Designing a helical binder for an SMI1/KNR4 family protein

How can a small binder grip a surface that mixes acids, bases and exposed nonpolar side chains? Burying the nonpolar groups is favorable, but any charge buried alongside them needs a partner to replace the water it loses. That is the problem posed by this site on an SMI1/KNR4 family protein from Pectobacteriaceae. All structures and binding effects described here are computed, not measured.

Target sequence: MNMITKEDFNKWFMERDSFELNEKKSSLIFSHIQTELGVVLSSELKDFILLSDDQDIAPKRGSDSCLAKYDQGNRIVLIDVLFCSEGIVHYTKMLTKERGNGRCLLVIGADYDENGDAYIVYDLDSESSTYRHVFHWRYHSDPLSVGDGLGFLAPSLKEFLLSPSSREEL

Starting binder: DDDEYEEELEEIKNMSREELIAELEKKKEEIEELEAKIEDALDDDDLSEDEEEQLEEDYKRAQELKFIYRQIYRLLSR

Predicted starting complex, target first:
């Protein structure tokens, strides 16, 4: 079962506790993302946006570390934020403009490394073997290829939401 | 249109603390006005094609303003 539920956010802080996006507002949010980025949203990403009430979310203390699997070696990475729709649109456009992007990858979050930005990206290419996979992207790496510039984090957004832990557990 | 948004983002990087505080308040007011307009449009089941296009444009601008607002807030917090 690939459905994201409210319980999948147990490791994450949301600034707003309780809210409801109505059907018209959620349709506007989804249409905006799809129009601005030229993508088709997965049902999983729609559920994520709805259940987070379209706000930035951050890991709770003690559960902010993930294992990113790169060909040259695995890395423990920190998740600083997962973006609401405005951030998703802005950073995805920024990356397409500034660096070549041969893949349909949405920027859904960030790892603000002191020496350079890294991002959390979500594969929305429905023809890709990694469709709906979540990757860590080292922004200065060139290319956006699995194992090199893209470190595997999870096979789905649901699995990713459940994946953060303490550094000690990794 | 995107050029103007990008210019706004570059401009705030060069603002003084006092200018950033003023800009933050200005953006808050602009966001509040657009959000009210958007909510009014969302409550109307009978929007014309032109009104739907305006809603989409207003929504896009509100999202841009919210992003700028958060960047200003981050700059003030350093």
């Amino acid at each position: 079962m690939n459905m994201i539920t409210k319980e999948d956010f147990n490791k994450w802080f949301m600034e707003r506790d309780s809210f409801e996006l109505n059907e018209k507002k959620s349709s506007l949010i989804f249409s905006h993302i799809q129009t601005e980025l030229g993508v088709v949203l997965s049902s999983e990403l729609k559920d994520f946006i709805l259940l987070s009430d379209d706000q930035d979310i951050a890991p709770k203390r003690g559960s902010d570390s993930c294992l990113a699997k790169y060909d040259q070696g695995n890395r423990i990475v920190l998740i600083d934020v997962l973006f609401c729709s405005e951030g998703i649109v802005h950073y995805t456009k920024m990356l397409t403009k500034e660096r070549g992007n041969g893949r349909c990858l949405l920027v859904i979050g960030a790892d603000y490394d002191e020496n350079g930005d890294a991002y959390i990206v979500y594969d929305l290419d429905s023809e890709s073997s990694t469709y709906r996979h979540v990757f860590h992207w080292r922004y200065h790496s060139d290319p956006l290829s699995v194992g090199d510039g893209l470190g595997f984090l999870a096979p789905s957004l649901k699995e990713f939401l459940l994946s953060p832990s303490s550094r000690e557990e990794l | 249109d995107d050029d103007e948004y990008e210019e706004e983002l570059e401009e705030i990087k060069n603002m003084s603390r006092e200018e950033l505080i003023a800009e933050l308040e200005k953006k808050k007011e602009e966001i509040e006005e657009l959000e009210a307009k958007i909510e009014d449009a969302l409550d109307d089941d009978d929007l014309s094609e032109d009104e739907e296009e305006q809603l989409e444009e207003d929504y896009k601008r509100a999202q841009e303003l919210k992003f700028i607002y958060r960047q200003i807030y981050r700059l003030l917090s350093r």

The binder has three helices. Helix 1 lies by the target's H90, K93 and K97, helix 2 meets its K24, K25 and L28, and helix 3 runs from L28 across H32 and E86 to Y91. Every edit is to the binder, and each variant is compared with the baseline, the best design so far.

What happens with I38V and F67V? Binder I38 in helix 2 grazes target L28, while F67 in helix 3 rests against target H90 and Y91. The variant is predicted to bind more tightly and becomes the baseline. V38 still grazes L28, and V67 packs against E86 and H90. Binder K66 now reaches E86, though Y5 loses its packing on H90. A compact side chain at 67 may let helix 3 settle closer, but the edits are not tested separately.

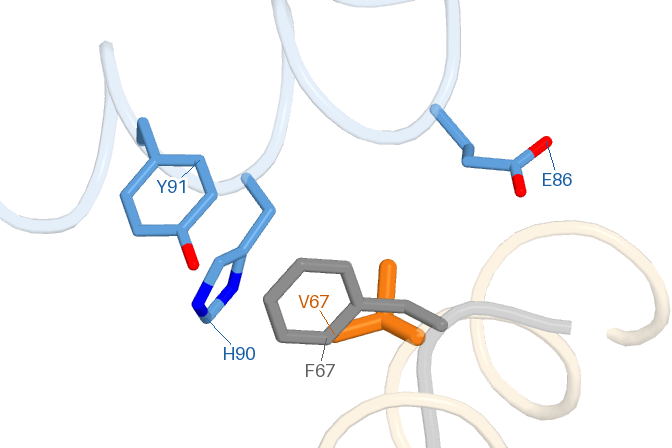
F67V with target E86, H90 and Y91, showing the old side chain in gray, the new one in orange and target residues in blue. Only one of the repeated predictions is pictured each time, with dashes for its possible hydrogen bonds; the text counts only contacts that most of the models share.

How do E6S, L9I and K66E fare? In helix 1, E6 forms a salt bridge with target K97 and L9 brushes H90, while K66 in helix 3 lies against target E86. Predicted binding is far weaker, with no reliable pose, so the baseline stays. Serine gives up a charge pair, and glutamate at 66 would put an acid beside an acid. Either could contribute.

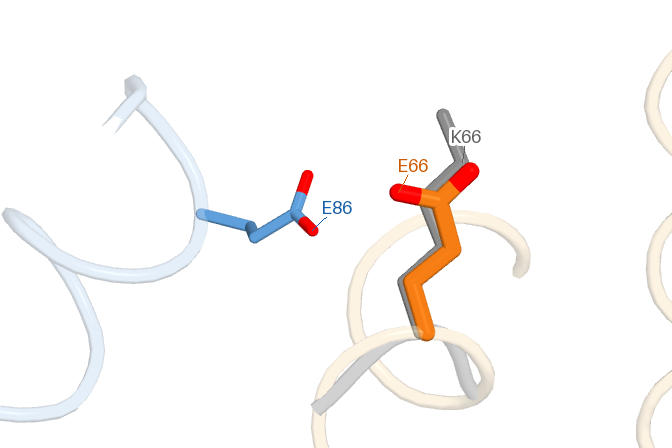
K66E laid onto the earlier design's pose, beside target E86.

What about L42E with Q63H? L42 in helix 2 packs against target K24, K25 and L28, and its backbone hydrogen bonds to K24. Q63 in helix 3 lies against target H32 and E86 and hydrogen bonds to S85. This variant is predicted to bind much worse and has no dependable placement. Glutamate probably replaces leucine's nonpolar packing poorly, even near lysines, and a rigid histidine may miss glutamine's hydrogen bond.

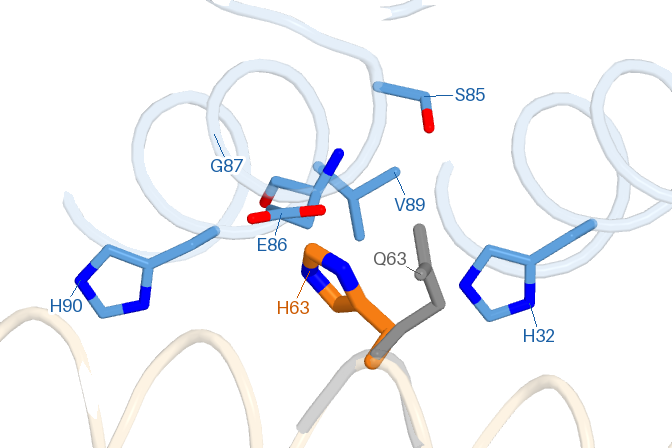
Q63H laid onto the earlier design's pose, among target H32, S85, E86, G87, V89 and H90.

What follows from E39L and Q71N? E39 in helix 2 pairs with target K25, and Q71 in helix 3 hydrogen bonds to target Y91. The result is predicted to bind more weakly and is dropped. Neither new residue keeps a steady contact, and binder L55 comes away from target L28. Leucine cannot form a salt bridge, and asparagine may be too short to reach Y91.

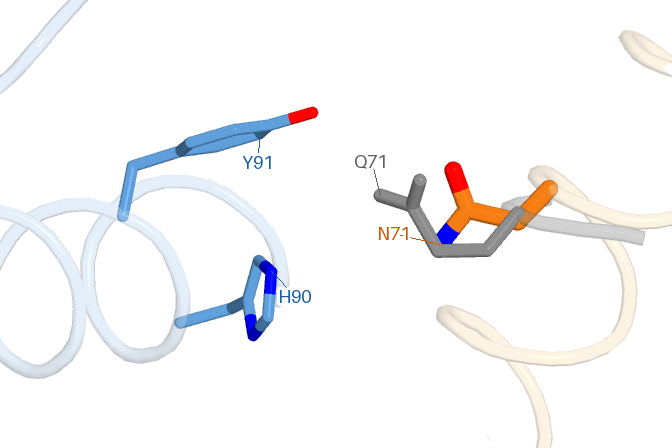
Q71N near target H90 and Y91.

What do E56I and Q63Y do? Both sit in helix 3, where E56 only skims target L28 and Q63 contacts target H32, S85 and E86. Predicted binding is much weaker, and the model cannot place the binder with confidence. Since position 56 makes so little contact, the likelier cause is a bulky tyrosine where a slender amide fitted.

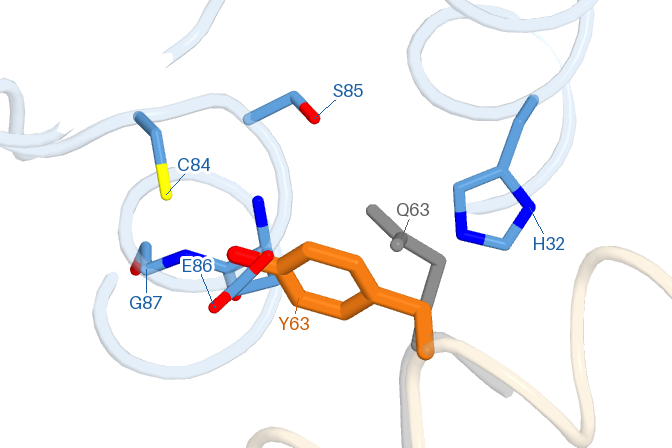
Q63Y laid onto the earlier design's pose, among target H32, C84, S85, E86 and G87.

How does the baseline respond to Y5F, D45Q and R74D? Y5 in helix 1 now just brushes target H90, D45 in the loop after helix 2 pairs with target K24, and R74 in helix 3 hydrogen bonds to target Y91. The variant is predicted to bind worse and is not kept. F5 still brushes H90, Q45 only grazes K24, and D74 has no steady partner. The lost polar contacts plausibly add up.

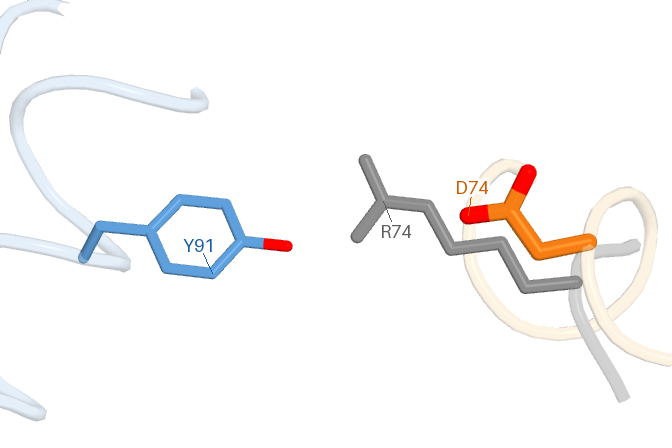
R74D near target Y91.

What if E56M, Q63H and V67N are combined in helix 3? E56 skims target L28, Q63 hydrogen bonds to S85 between H32 and E86, and V67 packs against E86 and H90. This combination is predicted to bind far more weakly, and no convincing pose emerges. Histidine again displaces the glutamine, and asparagine may be too polar for the spot valine fills.

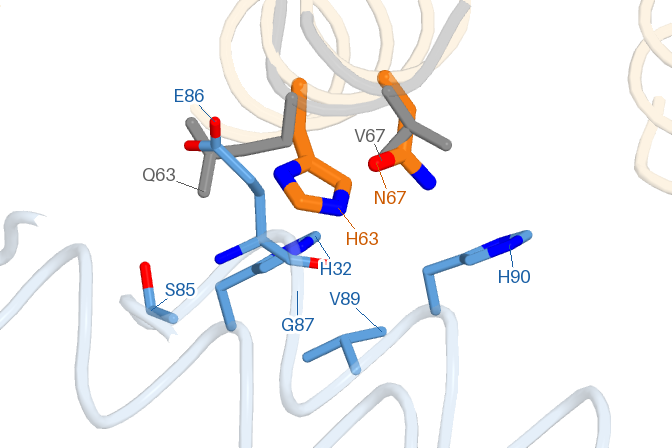
Q63H and V67N laid onto the earlier design's pose, with target H32, S85, E86, G87, V89 and H90.

What comes of D1S, D58N and R70Q? D1 at the binder's tip and D58 in helix 3 have no steady target contact, while R70, also in helix 3, forms salt bridges with target D56 and E86. Predicted binding is stronger, and all three edits carry forward. S1 and N58 remain out of contact, Q70 hydrogen bonds to E86, and binder Y5 packs against H90 again. These contacts do not clearly explain the gain. Arginine's broad end may fit awkwardly, or trimming the binder's negative charge may help.

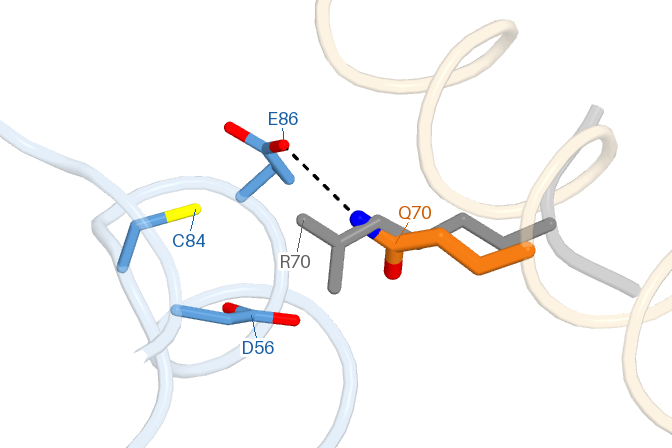
R70Q with target D56, C84 and E86.

Where do L9V, K60E and R74M lead? L9 brushes target H90, and R74 now rests against target Y112. K60 in helix 3 packs against target H32 and E36 and forms a salt bridge with E36, though it lies near the like-charged K93. The variant is predicted to bind far worse, without a trustworthy pose. Reversing the charge at 60 probably costs more in repulsion from E36 than it gains near K93, although the other edits may share the blame.

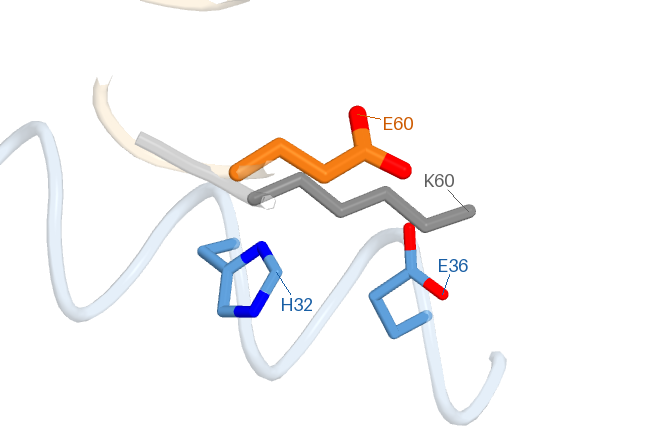
K60E with target H32 and E36.

What is the effect of Y59Q and V67L in helix 3? Y59 covers target L28, I29 and H32, and V67 sits against target E86 and H90. Predicted binding becomes much weaker, and the pose is uncertain. Glutamine lacks the broad ring that likely shields this largely nonpolar patch. Leucine is also larger than valine and may crowd its neighbors.

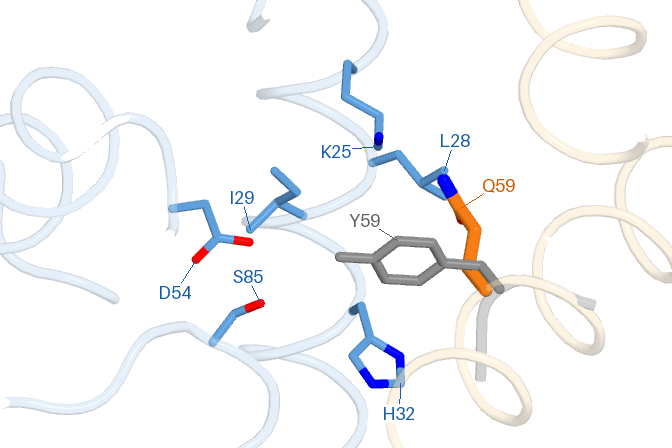
Y59Q laid onto the earlier design's pose, with target K25, L28, I29, H32, D54 and S85.

How about L9S with Q63Y? L9 lightly touches target H90, while Q63 hydrogen bonds to target S85 and lies against E86. The pair is predicted to bind much more weakly, with no reliable placement. Both histidine and tyrosine at 63 have now accompanied large predicted losses with different partner edits, suggesting that rings suit this position poorly. Serine at 9 also removes nonpolar bulk.

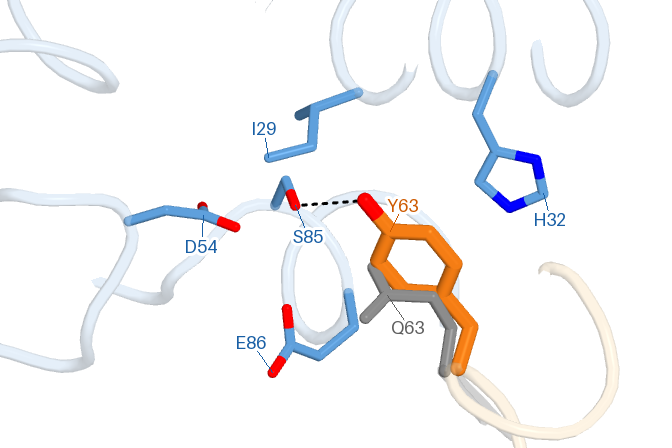
Q63Y among target I29, H32, D54, S85 and E86.

What happens under L42Q, Q71Y and R74L? L42 nestles against target K24, K25 and L28, Q71 hydrogen bonds to target Y91, and R74 lies on target Y112. This variant is predicted to bind much worse and finds no dependable pose. As with glutamate earlier, a polar group at 42 may be a poor match for L28 and the lysines' hydrocarbon stems. The helix 3 edits could also matter.

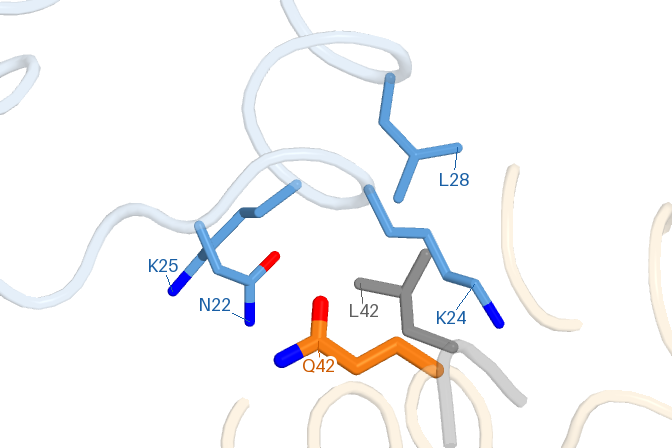
L42Q with target N22, K24, K25 and L28.

What do D45N and Q71I bring? D45 forms a salt bridge with target K24, and Q71 hydrogen bonds to target Y91. Predicted binding is about the same, and the baseline is retained. N45 hydrogen bonds to K24, I71 grazes H90, and binder Q70 loses its hydrogen bond to E86. A short neutral amide seems adequate at 45, and the link from 71 to Y91 appears dispensable.

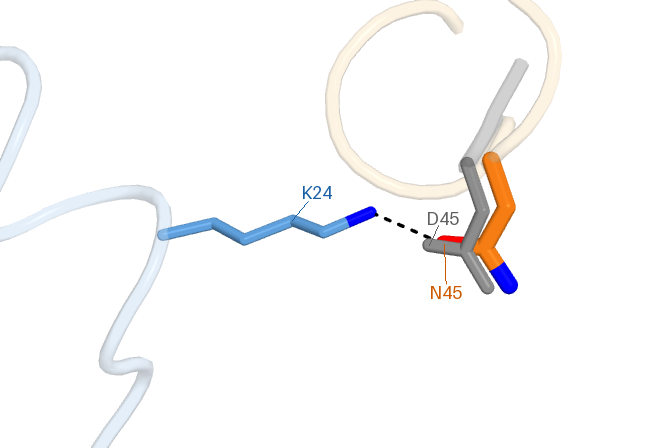
D45N beside target K24.

How do L9F and Q70K compare with the baseline? L9 makes only glancing contact with target H90, and Q70 hydrogen bonds to target E86. The variant is predicted to bind better and becomes the baseline. F9 packs against H90 and K70 forms salt bridges with target D56 and E86, while binder Q71 lets go of Y91. Phenylalanine probably covers the histidine more fully, and lysine may restore the charge pairing with less bulk than arginine. Neither edit can be credited alone.

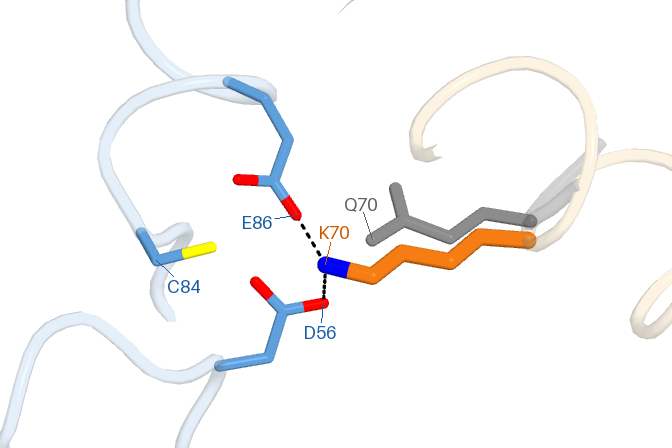
Q70K with target D56, C84 and E86.

What results from Y5T, I12L and I68V? Y5 packs against and hydrogen bonds to target H90, whereas I12 in helix 1 and I68 in helix 3 have no steady target contact. Predicted binding is weaker, so the edits are discarded. T5 merely grazes H90, and L12 and V68 stay out of contact. Binder D3 gains a salt bridge with target K97 and D2 no longer sits close to the like-charged E36, but apparently neither offsets the lost tyrosine contacts. Altered packing within the binder could contribute too.

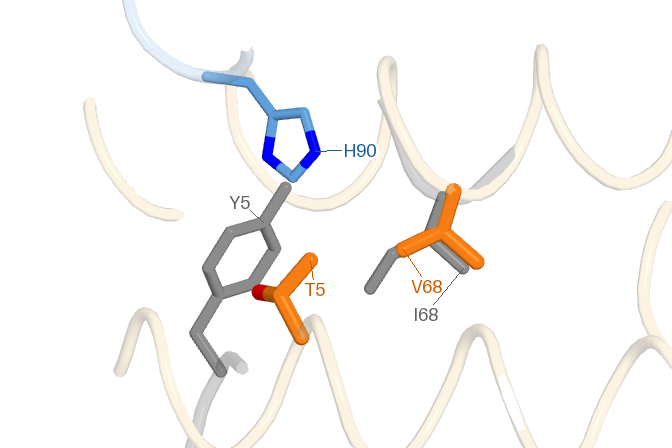
Y5T and I68V, with target H90.

The best design overall carries D1S, L9F, I38V, D58N, F67V and R70K. It is predicted to bind far more tightly than the starting binder, with a confidently modelled interface.

Final binder: SDDEYEEEFEEIKNMSREELIAELEKKKEEIEELEAKVEDALDDDDLSEDEEEQLEENYKRAQELKVIYKQIYRLLSR

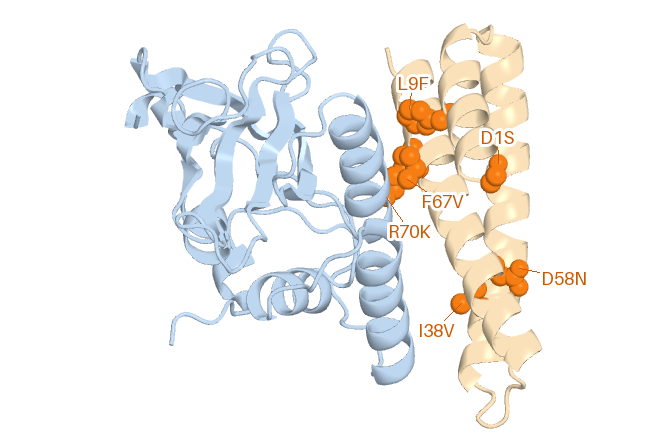
The final complex, with the target in pale blue, the binder in pale orange and side chains that differ from the start as orange spheres.

What does this target want from a binder? Although no edit was tested alone, the predictions favor nonpolar cover around target L28, supplied by leucine at binder position 42 and tyrosine at 59. They favor glutamine at 63 to reach target S85, and tyrosine at 5, phenylalanine at 9 and a compact valine at 67 around target H90.

Among the charges, they favor binder lysines at 60, 66 and 70, facing target E36, E86 and D56. The best design also keeps acids at 2, 6, 39 and 45 opposite target K93, K97, K25 and K24, though asparagine appears tolerated at 45. The predictions argue against rings at 63, polar replacements at 42, loss of the ring at 5 or 59, and acids at 60 or 66.